# Fitting a minibinder to a DUF924 protein

How can a small helical protein grip a surface that mixes oily side chains with histidines, glutamines and arginines? Covering nonpolar groups is usually favorable, but covering polar ones has a cost unless they find partners to replace water. That is the problem posed by this DUF924 domain-containing protein from Pseudomonadota. All structures and binding outcomes here are computed predictions, not measurements.

The target sequence, possibly one domain of the protein: MFSVMPLVHAEGPGHRERLERVVALAERIAREVPEPLRPLHEFSAGQARGHLDVITRFGRFPHRNPILGRASTPEEEAYLAKGDFVHQRRMP

The starting 91-residue minibinder: MSKKKMSLEEAYERAEEVLKENGYSPKVSKAFRDMLMNINGDLKKYFEFKEAFVKEFKAEGKDEDDAQFEASLAIESALVMLLADYLEEEQ

In silico complex, binder last:
């Protein structure tokens, strides 16, 4: 198992801090790769920042509430109703 | 073992090994590595590859949203983790 993969998926204590480390790495990678690769890695860093934002706001991934059998808060319901999910972003 | 600089190509080559270690078939793992080596920053090709992952996750029983989520996290995590040694990071 990758040392980083559980950091991104595992909700619970420390999740925000782990994602902060992932974001820092992703941003460095985007700055340091050769120019032809930069759009890919800038997109990846943007995705990591997006996931961090969700966890910072809610402490969990609200789109998973139904599948995990957990109730959504009113704030999470508003977020879900908008439907603007990081993981569903399309090519810019 | 001392930390060594890793070329970007070596980091991408590790993608194949890592995916195999996480239960992906050799064919899928090679396709992921080949995508990284050949897309050269092309986001259109990246999204085409992501759709292939989505198809595999849906074949395993995930719904569309969950397949998109798992594909997104798997690919994004692999990009960061595989390139961590490419960075000469200080502690």

The binder initially lays its fourth helix along the target, with support from its first and third. Each mutant is compared with the parent sequence, meaning the best design so far.

## 1. L82F

What consequence does L82F have for binding? Essentially none is predicted. The binder's position 82, in helix 4, makes no persistent target contact as leucine or phenylalanine, so the ring apparently adds little. Elsewhere, the binder's Tyr12 loses its hydrogen bond to target His41. The parent sequence stays.

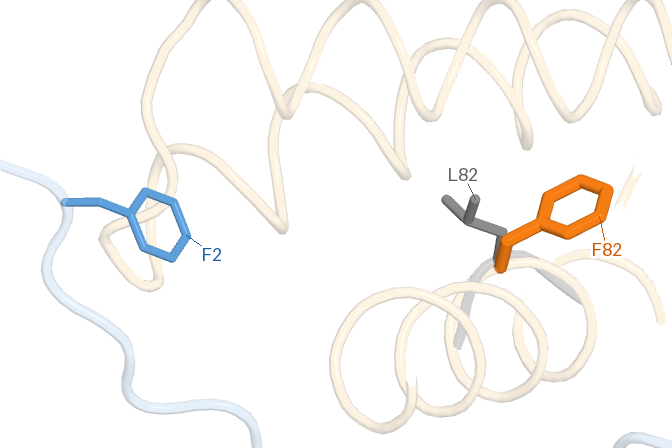
L82F near target Phe2, with the old side chain in gray, the new one in orange and the target in blue. Only one of the repeated predictions is pictured each time, with dashes for its possible hydrogen bonds; the text goes by what most predictions agree on, which may be fewer bonds.

## 2. G41E

Weaker or stronger: the binder with G41E? Much weaker, by prediction. The binder's Gly41 sits in a loop that grazes target Pro36, Leu37, Pro39 and Leu40, and the mutant cannot be placed reliably on the target. A side chain may crowd this close approach, or the loop may need backbone angles that favor glycine. The substitution is dropped.

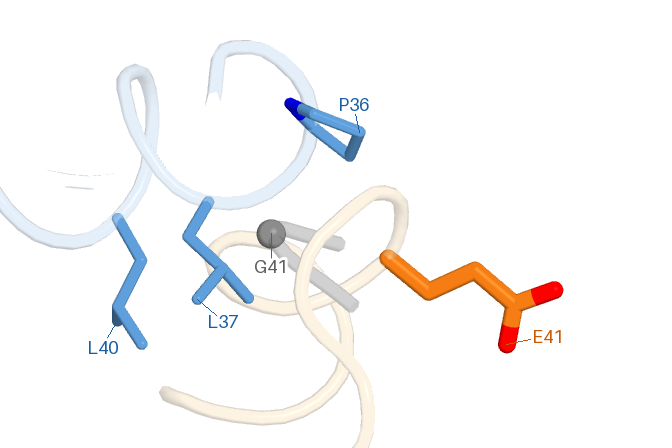
G41E laid onto the parent's pose, beside target Pro36, Leu37 and Leu40.

## 3. G41V/L73Q

What happens if we go with G41V/L73Q? Predicted binding gets far weaker, and no dependable pose emerges. Valine puts a branched side chain in the same binder loop, while glutamine replaces a helix 4 leucine that rests against target Val8 and His9. Either crowding or lost nonpolar contact could be responsible. Neither substitution is kept.

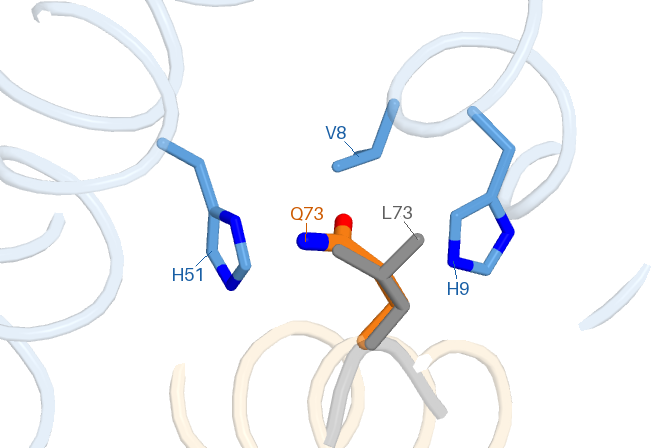
L73Q with target Val8, His9 and His51.

## 4. N40I/E89L

How does N40I/E89L affect binding? It is predicted to become much weaker, leaving the binder's placement uncertain. The binder's loop residue Asn40 only skims target Pro36 and Leu37, and Glu89, near the binder's end, has no lasting target contact. These contacts do not explain the loss or separate the substitutions, and both are discarded.

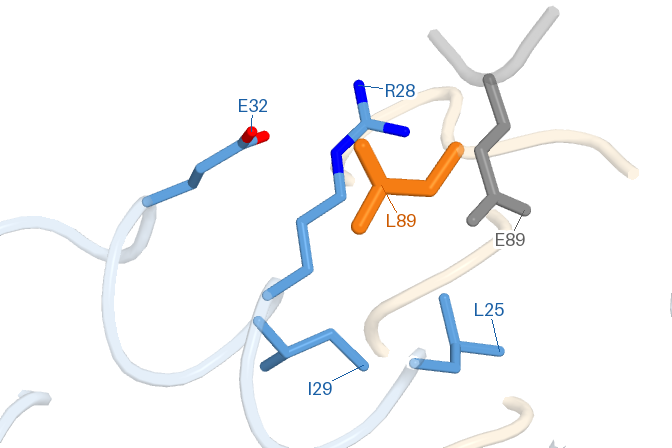
E89L near target Leu25, Arg28, Ile29 and Glu32.

## 5. E76K

Is the E76K mutant weaker or stronger? Far weaker in the model, with no trustworthy pose. The binder's Glu76, in the middle of helix 4, hydrogen bonds to target Gln47 and His51. Lysine cannot accept hydrogen bonds, and its positive charge is probably poorly accommodated here. The parent sequence stands.

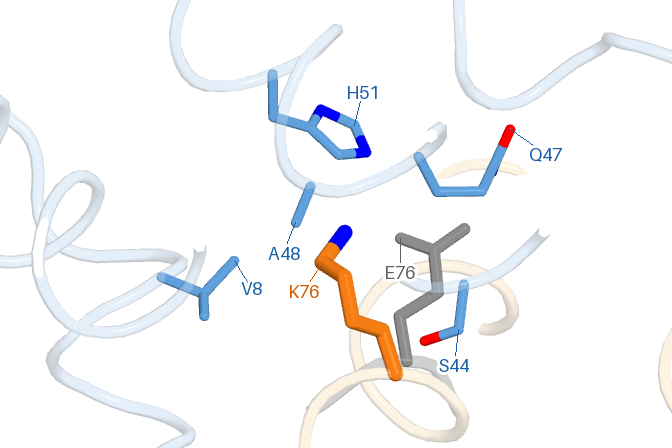
E76K among target Val8, Ser44, Gln47, Ala48 and His51.

## 6. L73I

What happens to binding with L73I? The prediction is roughly unchanged. Isoleucine keeps the binder's contacts with target Val8 and His9 and also reaches His51, while the bond from binder Tyr12 to target His41 disappears. This spot seems to accept either aliphatic shape, so leucine remains.

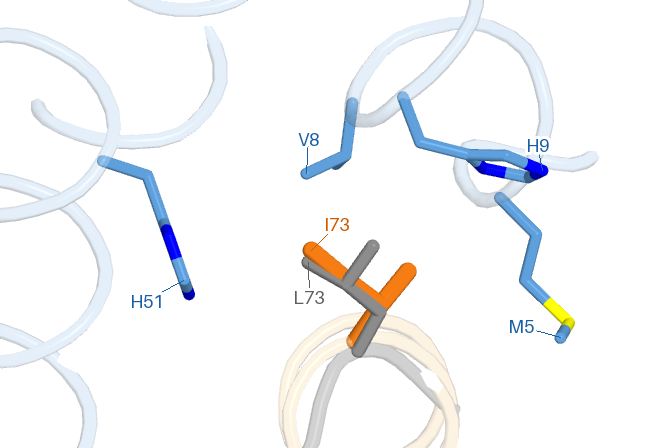
L73I beside target Met5, Val8, His9 and His51.

## 7. E76Y

What consequence does E76Y have? Predicted binding becomes much stronger. Like glutamate, the binder's Tyr76 hydrogen bonds to target His51. It gives up the bond to target Gln47 but still lies against that residue, and it now reaches Val8, Val22 and Ala48. The likely reason for the gain is that tyrosine fills a largely nonpolar pocket and satisfies its histidine without burying a charge. This mutant becomes the parent sequence.

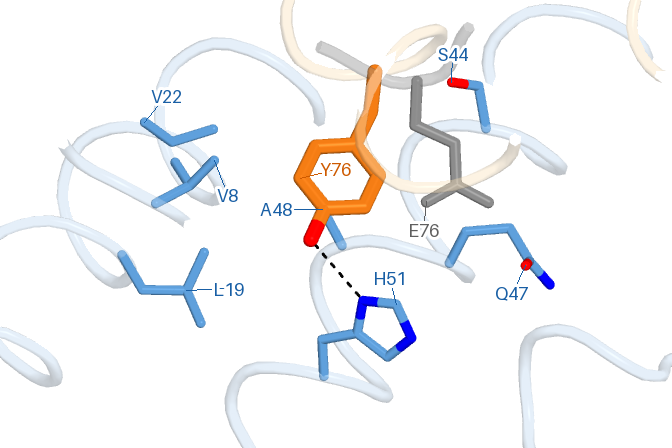
E76Y among target Val8, Leu19, Val22, Ser44, Gln47, Ala48 and His51.

## 8. K44I

Does K44I weaken or strengthen binding? Neither, according to the prediction. The binder's Lys44, in helix 3, leans on target Met91, whereas the shorter isoleucine only brushes it. That contact appears to matter little, and lysine stays.

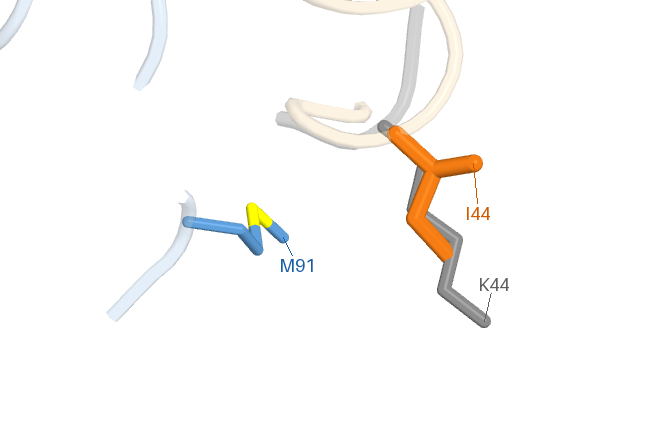
K44I next to target Met91.

## 9. S72E/L87Y

What if we go with S72E/L87Y? Computed binding gets far weaker. In binder helix 4, Glu72 keeps serine's hydrogen bond to target Gln47 and adds one to His51. Just past that helix, Tyr87 touches target Glu32 and Val33 but loses leucine's contacts with Arg28 and Ile29, and binder Tyr86 loses its bond to the target's Glu32 backbone. Burying a charge or unseating the helix end could outweigh the added bond, but the two are not tested separately. Both substitutions are dropped.

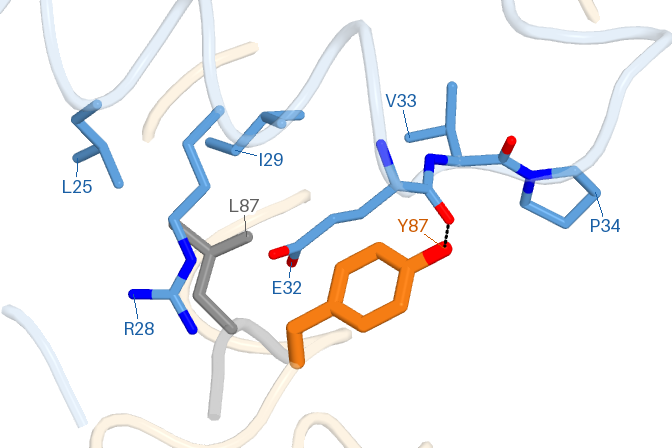
L87Y with target Leu25, Arg28, Ile29, Glu32, Val33 and Pro34.

## 10. G41A

What does G41A do to binding? It is predicted to become much weaker. In the current parent sequence, the binder's Gly41 forms a backbone-to-backbone hydrogen bond with target Pro36. With alanine, no convincing pose is found. Since even a methyl group is poorly tolerated, the loop probably depends on glycine's small size or backbone freedom. Glycine stays.

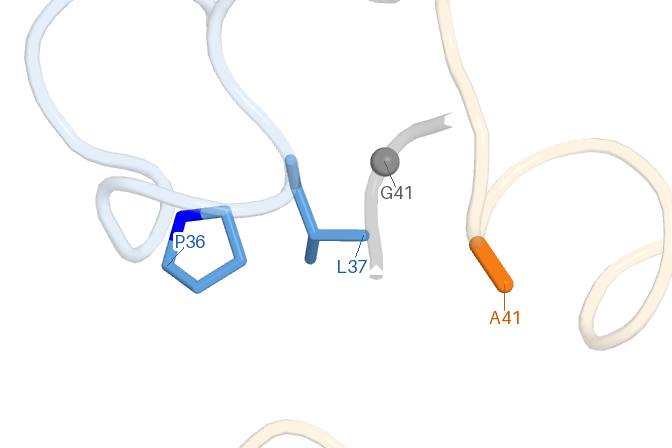
G41A laid onto the parent's pose, near target Pro36 and Leu37.

## 11. E56R

Weaker or stronger with E56R? Neither, in the prediction. Position 56 in binder helix 3 has no sustained target contact with either charge. Elsewhere, binder Glu70 gains a salt bridge to target Arg64 and binder Tyr86 loses its bond to the target backbone, with no clear net effect. The parent sequence is retained.

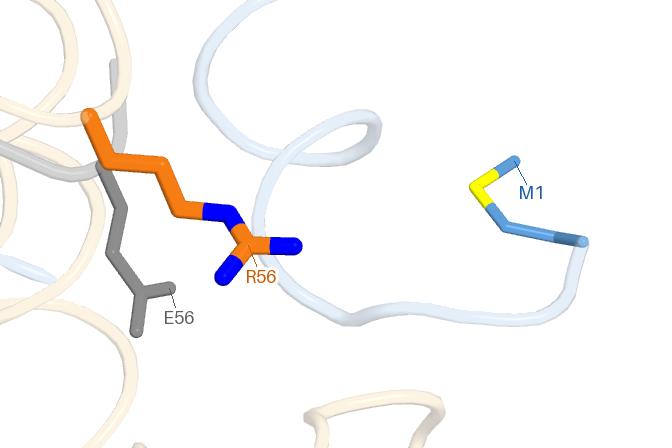
E56R and target Met1.

## 12. D65L/Q68K

What happens if we choose D65L/Q68K? Predicted binding improves. Early in binder helix 4, Leu65 gives up aspartate's hydrogen bonds to target His87 and Gln88 and nestles against His63, Phe85 and Gln88. The binder's Lys68 lies against target His87, where glutamine touched Gln88. A nonpolar side chain may suit these rings better than a carboxylate, though neither substitution can be credited alone. Both join the parent sequence.

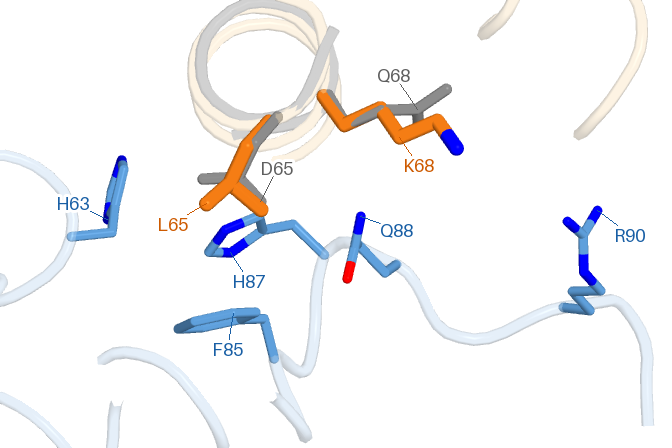
D65L/Q68K with target His63, Phe85, His87, Gln88 and Arg90.

## 13. G23A/F47L

What consequence does G23A/F47L have? Binding is expected to become far weaker. In binder helix 3, Leu47 retains contact with target Phe43 and Met91 but loses Arg90, against which the phenylalanine rested. In a binder loop, Ala23 loses glycine's faint contact with target Phe2. Removing the ring could loosen the fit, or alanine could strain the loop. The pair is discarded.

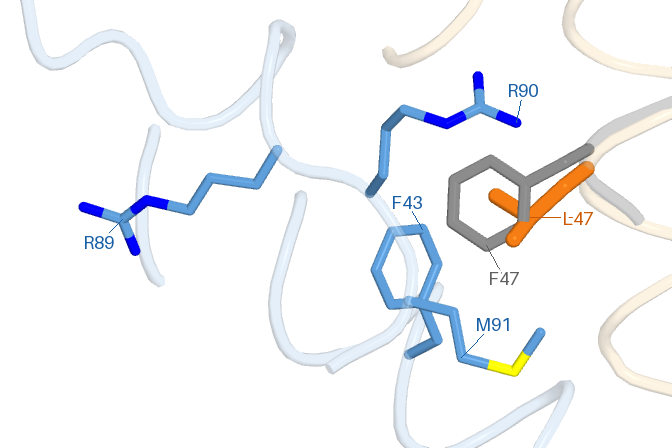
F47L among target Phe43, Arg89, Arg90 and Met91.

## 14. K44E

Is binding weaker or stronger with K44E? Neither is predicted. The binder's Lys44 now only grazes target Met91, and glutamate makes no regular contact. Binder Leu43 and Phe47 also lose touch with Met91, at little apparent cost. Position 44 seems tolerant of quite different chemistries, and lysine remains.

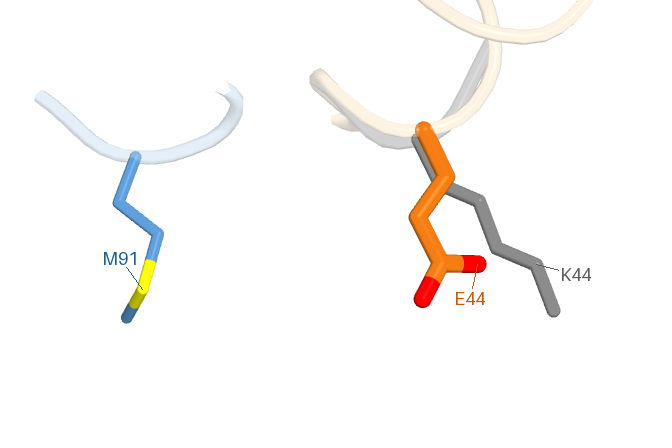
K44E near target Met91.

## 15. L43Y

What happens to binding if we go with L43Y? It improves in the model. In binder helix 3, Tyr43 keeps leucine's contacts with target Met91 and Pro92 and trades Phe43 for Pro39. Aromatic faces often sit well against proline rings, which may explain the gain. The substitution enters the parent sequence.

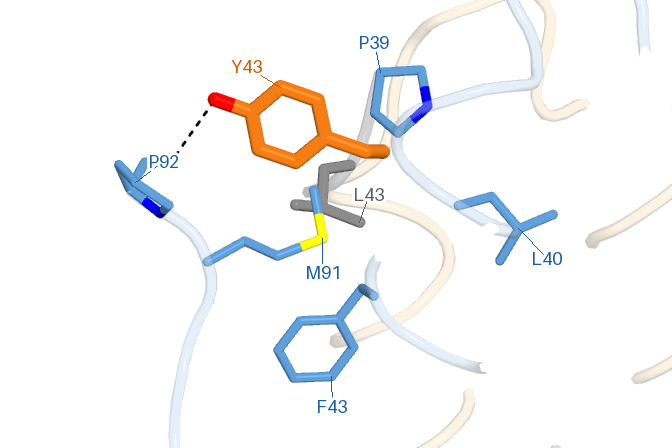
L43Y among target Pro39, Leu40, Phe43, Met91 and Pro92.

## 16. L65F

What consequence does L65F have for binding? It is predicted to become weaker. The binder's Phe65 keeps leucine's contacts with target His63, Phe85 and Gln88 and adds His87. However, neighboring binder Asp66 loses its contact with target His63 and its salt bridge to Arg64. The larger ring may push this end of the helix out of position, so leucine stays.

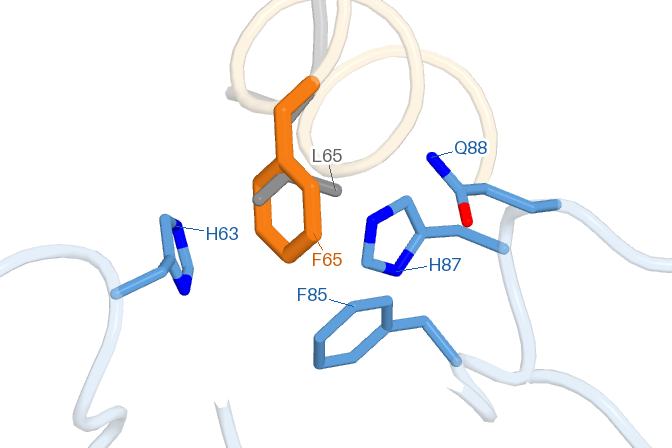
L65F beside target His63, Phe85, His87 and Gln88.

## What does this target want from a binder?

The best design carries L43Y/D65L/Q68K/E76Y. It has a confidently modelled interface and is predicted to bind much more strongly than the starting design.

Its sequence: MSKKKMSLEEAYERAEEVLKENGYSPKVSKAFRDMLMNINGDYKKYFEFKEAFVKEFKAEGKDELDAKFEASLAIYSALVMLLADYLEEEQ

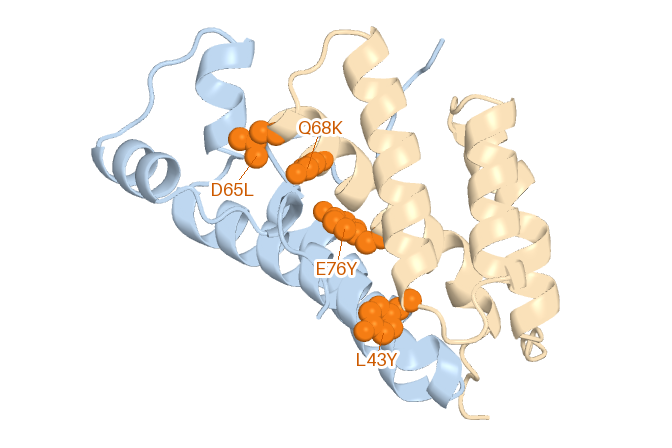
The final complex, with the target in pale blue, the binder in pale orange and the side chains that differ from the start as orange spheres.

The predictions favor a binder anchored by helix 4, with Tyr76 filling the target pocket around Val22 and Ala48 and hydrogen bonding to His51. Binder position 73 takes leucine or isoleucine against target Val8 and His9. Near the helix's start, the favored pair is Leu65 with Lys68, facing target Phe85, His87 and Gln88, while binder Asp66 pairs with target Arg64. The binder's Phe69 and Val80 add nonpolar contact, though neither is varied here.

On binder helix 3, the predictions favor Tyr43 against the target's prolines. The binder's Phe47, Ser72 and Leu87 are sensible to keep, although each is changed only alongside another residue. Binder positions 44, 56 and 82 offer no predicted gain from the substitutions tried.

The changes to avoid, by these predictions, are replacing the binder's Gly41, putting lysine at 76 and enlarging Leu65 to phenylalanine. Aromatic rings appear to help where the target has room for them and they leave nearby polar partners satisfied.